**Scientist:** The target is a bacterial anti-sigma factor antagonist: MENKLKVKVSLIDDKICVLTIFGELTIFSNDFDLFVKEVNAYMKMGIFRFILDLTNLNYIDSSGIGVIIRLATNASKHNTKIITICNNAQVLRIFSVSNIDKILKFVKSVNEGLEFYNNDQGVSQ

The starting binder is a nanobody: DVQLVESGGGLVHPGGSLRLSCAASGRTFSLKGMGWFRQAPGKDREFVAAIVLNGDIEYYADSVQGRFTISRDNDKNSVYLQMNSLKPEDTAVYYCAASRSPLLLPLRGVYDYWGRGTQVTVSS

Predicted complex (target, then binder):
């Protein structure tokens, strides 16, 4: 069986990066190193708002979790959080065991993530 | 030393589909990424989609996400843009571009080679 990682990237309004990730995000995935370099390049450009659509993510290892932690740490420096969409019970258990679920913001859809960043003031009308 | 030739443009009604092709020739071994930009009359050239040639990382402008799909055929040194659910605002000259870097492909400045363009017209 192929160990496959596929990523779709969309940059919205030059400030919100949506990462749609399919397959497995591990040190052994076919494009793992390139994915890390690309994420780092966006952060160096000043992008700190990331929406991780993990709907089709089947597995993640400690290296993949490391990437998510780096994104979350960068967002925290800018007084915000990264947004995550994930319904896979196995991946969610890995997040819980690794304690990264406490530093992520979970939503049900990309649109909810976009609404979060657009309403970043936190003021209810 | 690299030439890019686009094809597949034309006239289509709103809601229709077109498939653009871009063939690279010459010293193609150095290419790491390819993509599509477009320019409507009176506007700046804007990013549409791109793909890393030795991987499964794809990039899309927000305005085309979910409607357009980029793909590649490395044996033919070609990339394709499948354009579905076309709208009048998709009317533009579409340009193929190629880069020796796989990084930051939405940025126009990373591209080393450009095609001559192919016209896409979506008429109501």

How does it sit on the target?

**Colleague:** It has no reliably predicted position. All the structures and outcomes here are computed, and none has been tested experimentally. Residues are numbered sequentially along each chain, not by an antibody scheme.

**Scientist:** In the binder's CDR3 loop, what about methionine in place of Leu103 and proline in place of Leu104?

**Colleague:** The predicted effect is negative. Methionine is more flexible than leucine and proline restricts the backbone, but neither design has a settled pose, so contacts can't explain it.

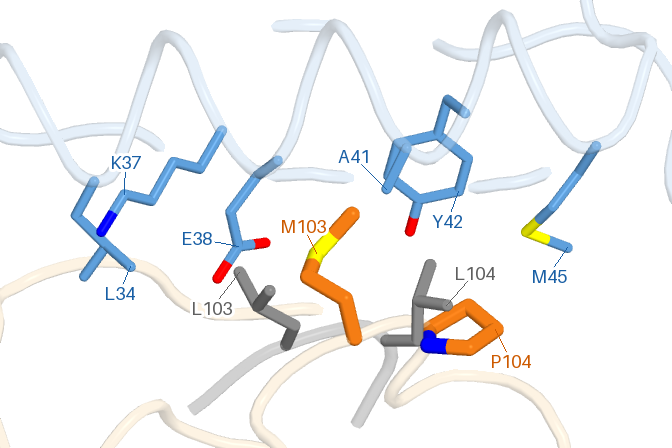
Methionine and proline in place of Leu103 and Leu104 near target Glu38 and Tyr42, with old side chains gray, new ones orange and target residues blue. Each close-up shows one of several predicted models, with close polar atoms joined by dashes; the discussion ignores those that don't recur across predictions.

**Scientist:** And tryptophan in place of Leu104, with isoleucine in place of Leu107?

**Colleague:** That is a poorer predicted binder than the start. CDR3 stays hydrophobic while gaining bulk, and its placement remains too uncertain to suggest a cause.

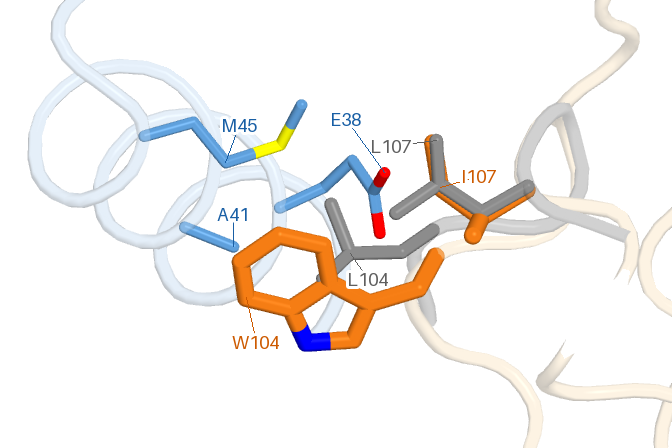
Tryptophan and isoleucine in place of Leu104 and Leu107, near target Glu38, Ala41 and Met45.

**Scientist:** What does alanine in place of Leu103 do?

**Colleague:** It is predicted to be harmful. Trimming this side chain to a methyl still yields no dependable pose, and the starting sequence remains the working design.

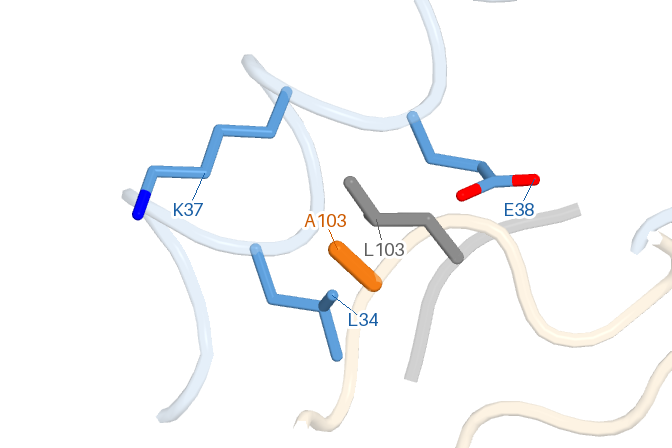
Alanine in place of Leu103, near target Leu34, Lys37 and Glu38.

**Scientist:** How about phenylalanine in place of Asp56 in CDR2, with glycine in place of Leu107?

**Colleague:** The predicted effect is strongly positive, and both substitutions enter the working design. There is now a defined pose: binder Phe56 rests against target Asp31 and makes a backbone hydrogen bond with target Val7, while binder Gly107 has no consistent partner. Removing a negative charge near Asp31 may help, though this design doesn't separate the substitutions.

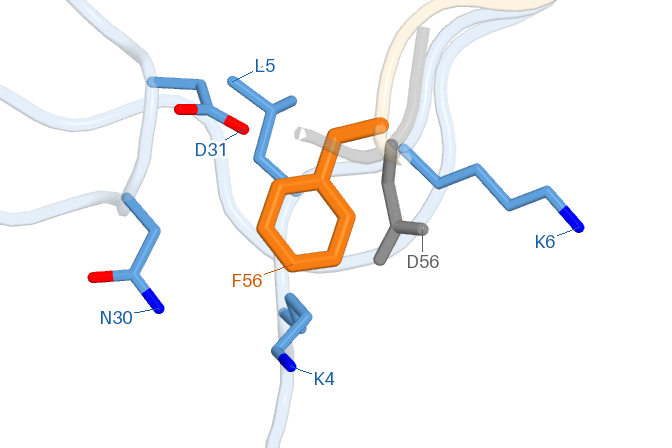
Phenylalanine in place of Asp56, near target Lys4, Lys6 and Asp31.

**Scientist:** Next door, what about phenylalanine in place of Ile57?

**Colleague:** It is predicted to be harmful. Isoleucine lies against Leu34 and Glu38 on the target's helix, and the ring keeps both while reaching target Val7 and Phe35. The wider contact doesn't explain the loss.

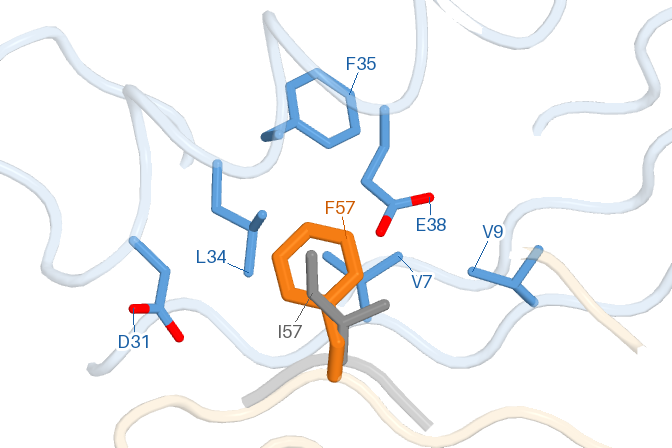
Phenylalanine in place of Ile57, near target Val7, Leu34, Phe35 and Glu38.

**Scientist:** And tyrosine in place of Phe56, with methionine in place of Pro106 in CDR3?

**Colleague:** This is a poorer predicted binder. Tyrosine keeps the backbone bond to target Val7 and hydrogen bonds to Lys4, while methionine extends proline's contact with target Leu11 to Ser10 and Tyr42. However, binder Leu103 leaves target Ala41 and binder Leu105 leaves target Tyr42, so CDR3 may be seated less well.

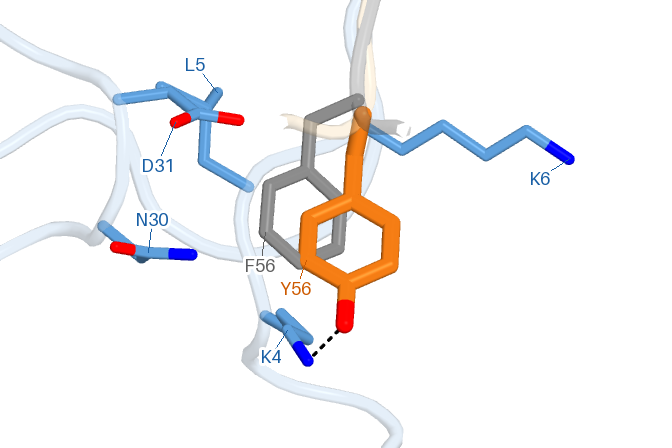
Tyrosine in place of Phe56, near target Lys4, Lys6 and Asp31.

**Scientist:** What happens with tyrosine in place of Ile57 and isoleucine in place of Leu105?

**Colleague:** The predicted effect is strongly negative. Tyrosine reaches target Val7, Asp31 and Phe35, hydrogen bonding to the Phe35 backbone. Isoleucine keeps leucine's contacts with target Tyr42 and Met45 and adds Ala41, which binder Leu103 loses. Burying a hydroxyl among hydrophobic groups may be costly, but either substitution could be responsible.

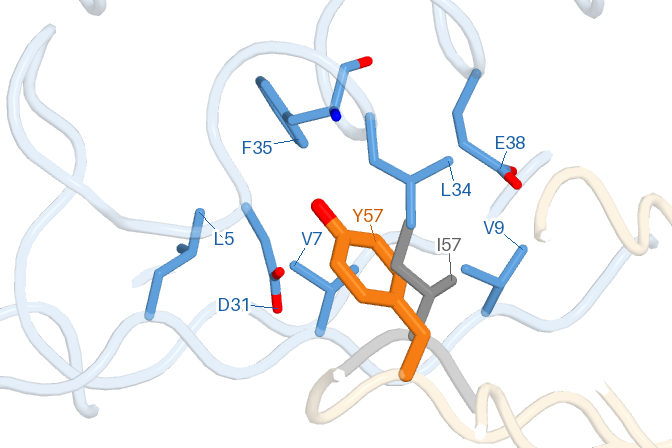
Tyrosine in place of Ile57, near target Val7, Asp31, Leu34 and Phe35.

**Scientist:** Suppose phenylalanine in place of Ile57 comes with asparagine in place of Pro106?

**Colleague:** That is a better predicted binder and becomes the working design. The ring nestles among target Val7, Asp31, Leu34 and Phe35, and asparagine meets target Leu11 as proline does. Since phenylalanine alone is unfavorable, asparagine makes the difference in this setting, perhaps by freeing the CDR3 backbone.

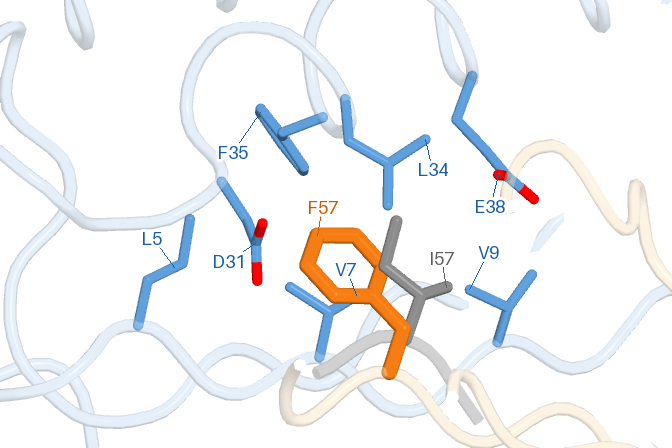
Phenylalanine in place of Ile57, near target Val7, Asp31, Leu34 and Phe35.

**Scientist:** What about isoleucine in place of Asn54 in CDR2?

**Colleague:** The predicted effect is negative. Asparagine only grazes target Asn30 and Asp31, and isoleucine just brushes Asp31. A hydrophobic side chain probably finds little to bury against at this polar edge.

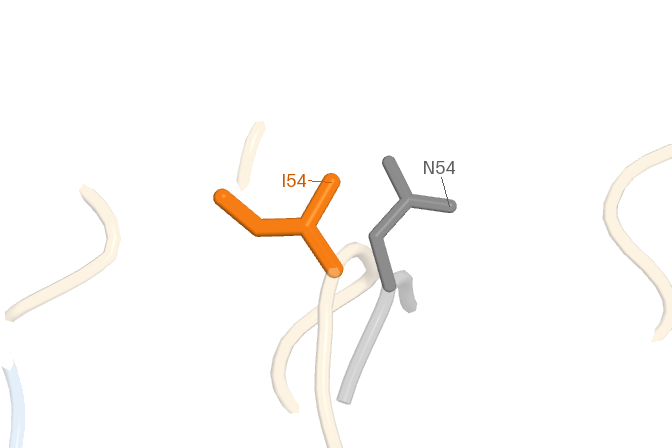
Isoleucine in place of Asn54, with no target residue near enough to draw.

**Scientist:** And phenylalanine in place of Val52, in the same loop?

**Colleague:** It is predicted to be very harmful. Either side chain touches target Leu34, but with the ring present, binder Pro102 loses Leu34 and binder Leu105 loses target Glu38. The extra bulk may push CDR3 off the helix.

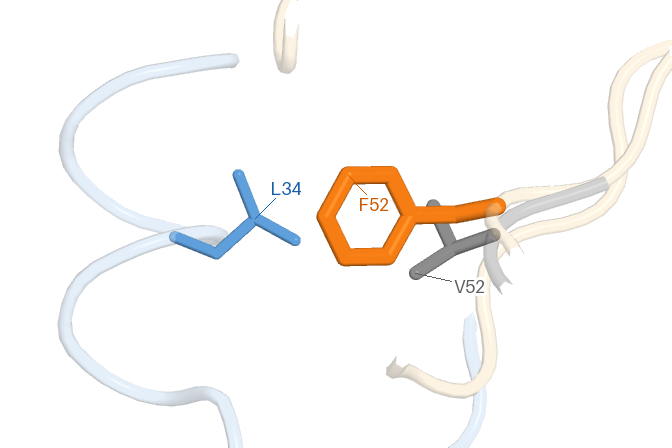
Phenylalanine in place of Val52, beside target Leu34.

**Scientist:** How does histidine in place of Phe57 fare?

**Colleague:** It gives a far poorer predicted binder. Phenylalanine bridges Val7 on the target's strand and Leu34 and Phe35 on its helix, whereas with histidine the pose becomes uncertain. A smaller, polar ring presumably suits that greasy patch badly.

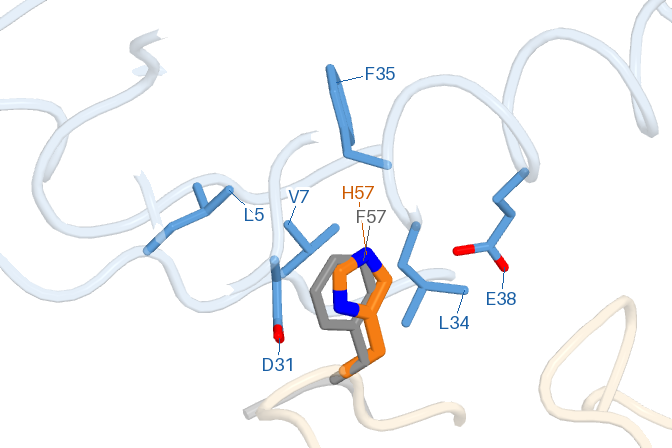
Histidine in place of Phe57, near target Val7, Leu34 and Phe35.

**Scientist:** What about threonine in place of Asn54 and histidine in place of Asn106?

**Colleague:** The pair is predicted to be harmless but no improvement, so the working design stays. Threonine only skims target Asp31. Histidine keeps target Leu11 and adds packing and a hydrogen bond with Tyr42, but binder Leu105 loses target Glu38 and Ala41. The gains and losses may cancel.

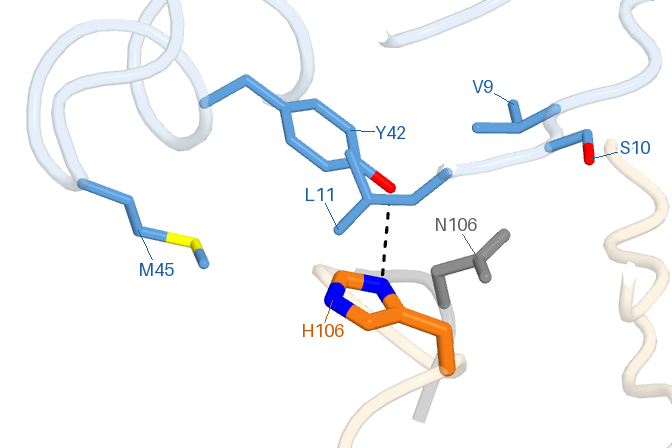
Histidine in place of Asn106, near target Leu11 and Tyr42.

**Scientist:** And proline in place of Asn106, with tyrosine in place of Arg108?

**Colleague:** The predicted effect is strongly negative. Proline hardly reaches target Leu11. Tyrosine preserves arginine's contact with target Met45 but, being uncharged, loses the salt bridge to target Asp14. Both the lost charge pair and a stiffer CDR3 could contribute.

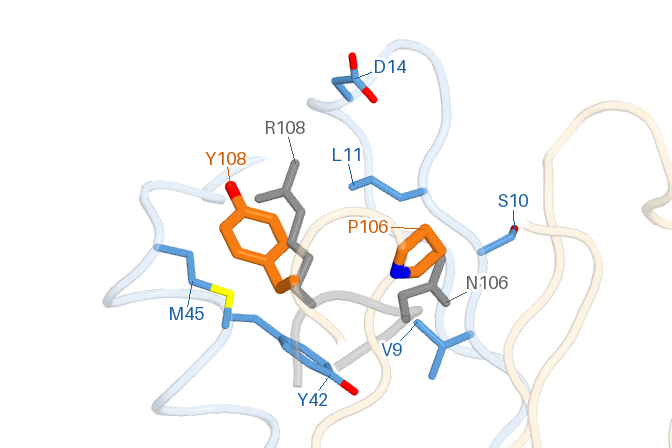
Proline and tyrosine in place of Asn106 and Arg108, near target Leu11, Asp14 and Met45.

**Scientist:** What does leucine in place of Gly107 do?

**Colleague:** It is predicted to be helpful and joins the working design. Where glycine has no lasting contact, leucine meets target Met45, a good hydrophobic match, and binder Leu104 gains a backbone hydrogen bond to target Glu38. This restores the starting residue, suggesting that the earlier large gain comes from binder Phe56.

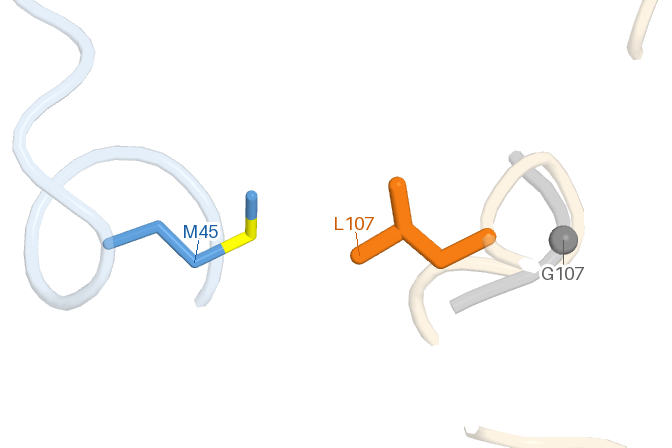
Leucine in place of Gly107, beside target Met45.

**Scientist:** How about phenylalanine in place of Tyr59 in CDR2?

**Colleague:** The predicted effect is positive, and the substitution is kept. Both rings lie against target Val9 and Glu38, and only tyrosine's hydrogen bond to Glu38 disappears. That bond may not repay the cost of stripping water from the hydroxyl.

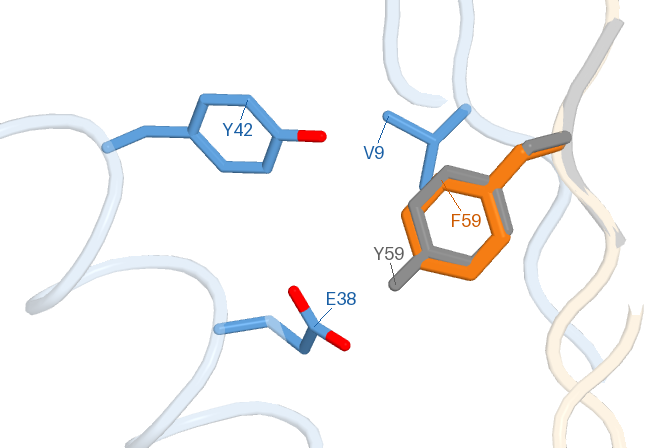
Phenylalanine in place of Tyr59, near target Val9, Glu38 and Tyr42.

**Scientist:** And tyrosine in place of Leu103, with alanine in place of Leu104?

**Colleague:** Together they are predicted to be very harmful. Tyrosine retains target Lys37 and Glu38 and adds Leu34. Alanine keeps the backbone bond to target Glu38 but gives up leucine's packing against Ala41, Tyr42 and Met45. Uncovering that patch is the likelier cause, though it isn't isolated.

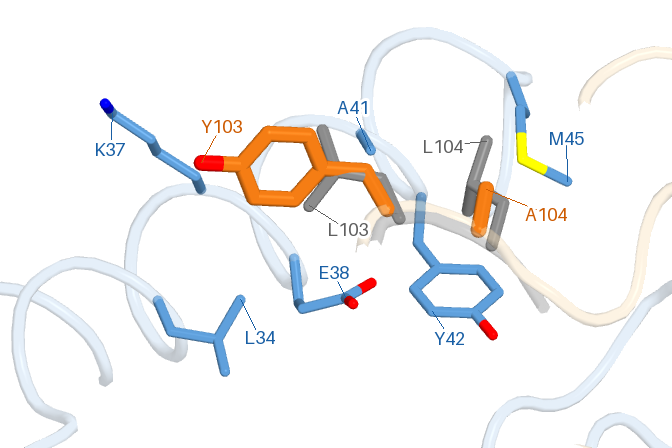
Tyrosine and alanine in place of Leu103 and Leu104, near target Lys37, Glu38, Ala41, Tyr42 and Met45.

**Scientist:** What about asparagine in place of Phe59?

**Colleague:** That is a much poorer predicted binder. The ring's packing against target Val9 and Glu38 dwindles to glancing contact, and binder Phe57 loses target Asp31. Asparagine seems too short and polar to fill the space.

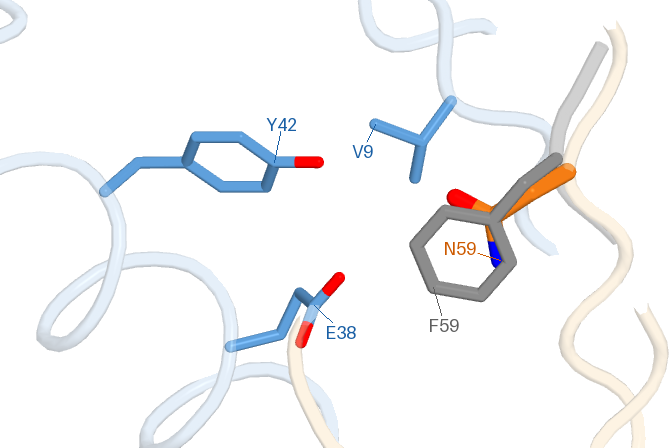
Asparagine in place of Phe59, near target Val9, Glu38 and Tyr42.

**Scientist:** And tyrosine in place of Phe57, with arginine in place of Phe59?

**Colleague:** The predicted effect is strongly negative. Tyrosine trades target Asp31 for Val9, and arginine forms a salt bridge with target Glu38 but loses the ring's packing there and on Val9. The charge pair apparently can't make up for a more polar interface, though each substitution's share is unknown.

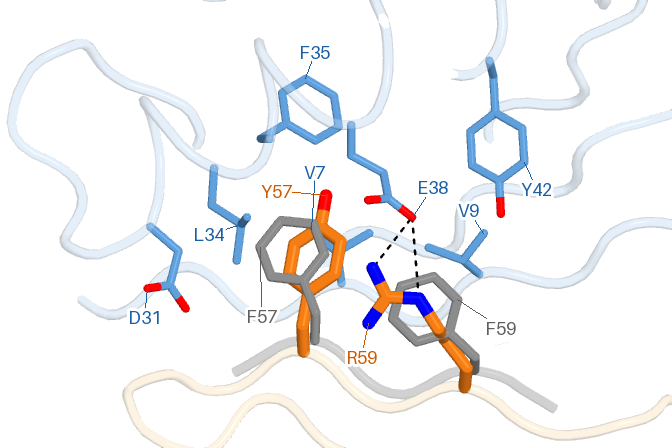
Tyrosine and arginine in place of Phe57 and Phe59, near target Val9, Phe35 and Glu38.

**Scientist:** Which design comes out best overall?

**Colleague:** The working design carrying Phe56, Phe57, Phe59 and Asn106, a far better predicted binder than the start, with a confidently modelled interface: DVQLVESGGGLVHPGGSLRLSCAASGRTFSLKGMGWFRQAPGKDREFVAAIVLNGFFEFYADSVQGRFTISRDNDKNSVYLQMNSLKPEDTAVYYCAASRSPLLLNLRGVYDYWGRGTQVTVSS

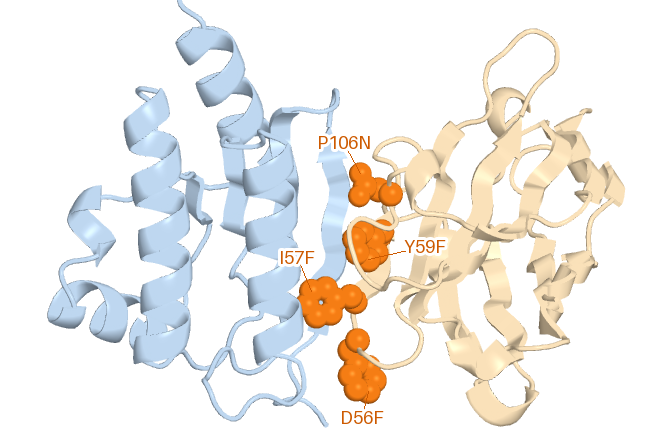
The whole complex, with the target pale blue, the binder pale orange and side chains that differ from the start as orange spheres.

**Scientist:** So what does this target want from a binder?

**Colleague:** The predictions favor backbone pairing with its strand and hydrophobic cover for the neighboring helix. Binder Phe56, Glu58 and framework Tyr60 supply the pairing, to target Val7 and Val9. Phenylalanine is favored at binder 56, against target Lys4 and Lys6; at 59, against target Val9 and Glu38; and at 57, between strand and helix, when accompanied by binder Asn106.

In CDR3, they favor leucines at 103, 104 and 107, covering the target's helix from Lys37 to Met45. Polar asparagine or histidine suits binder 106, and Arg108 is probably worth keeping. They disfavor a bulky ring at binder 52, hydrophobic isoleucine at 54, polar replacements at 57 or 59, and probably a short side chain at 104. Here, an extra hydrogen bond or salt bridge is not expected to make up for lost hydrophobic packing.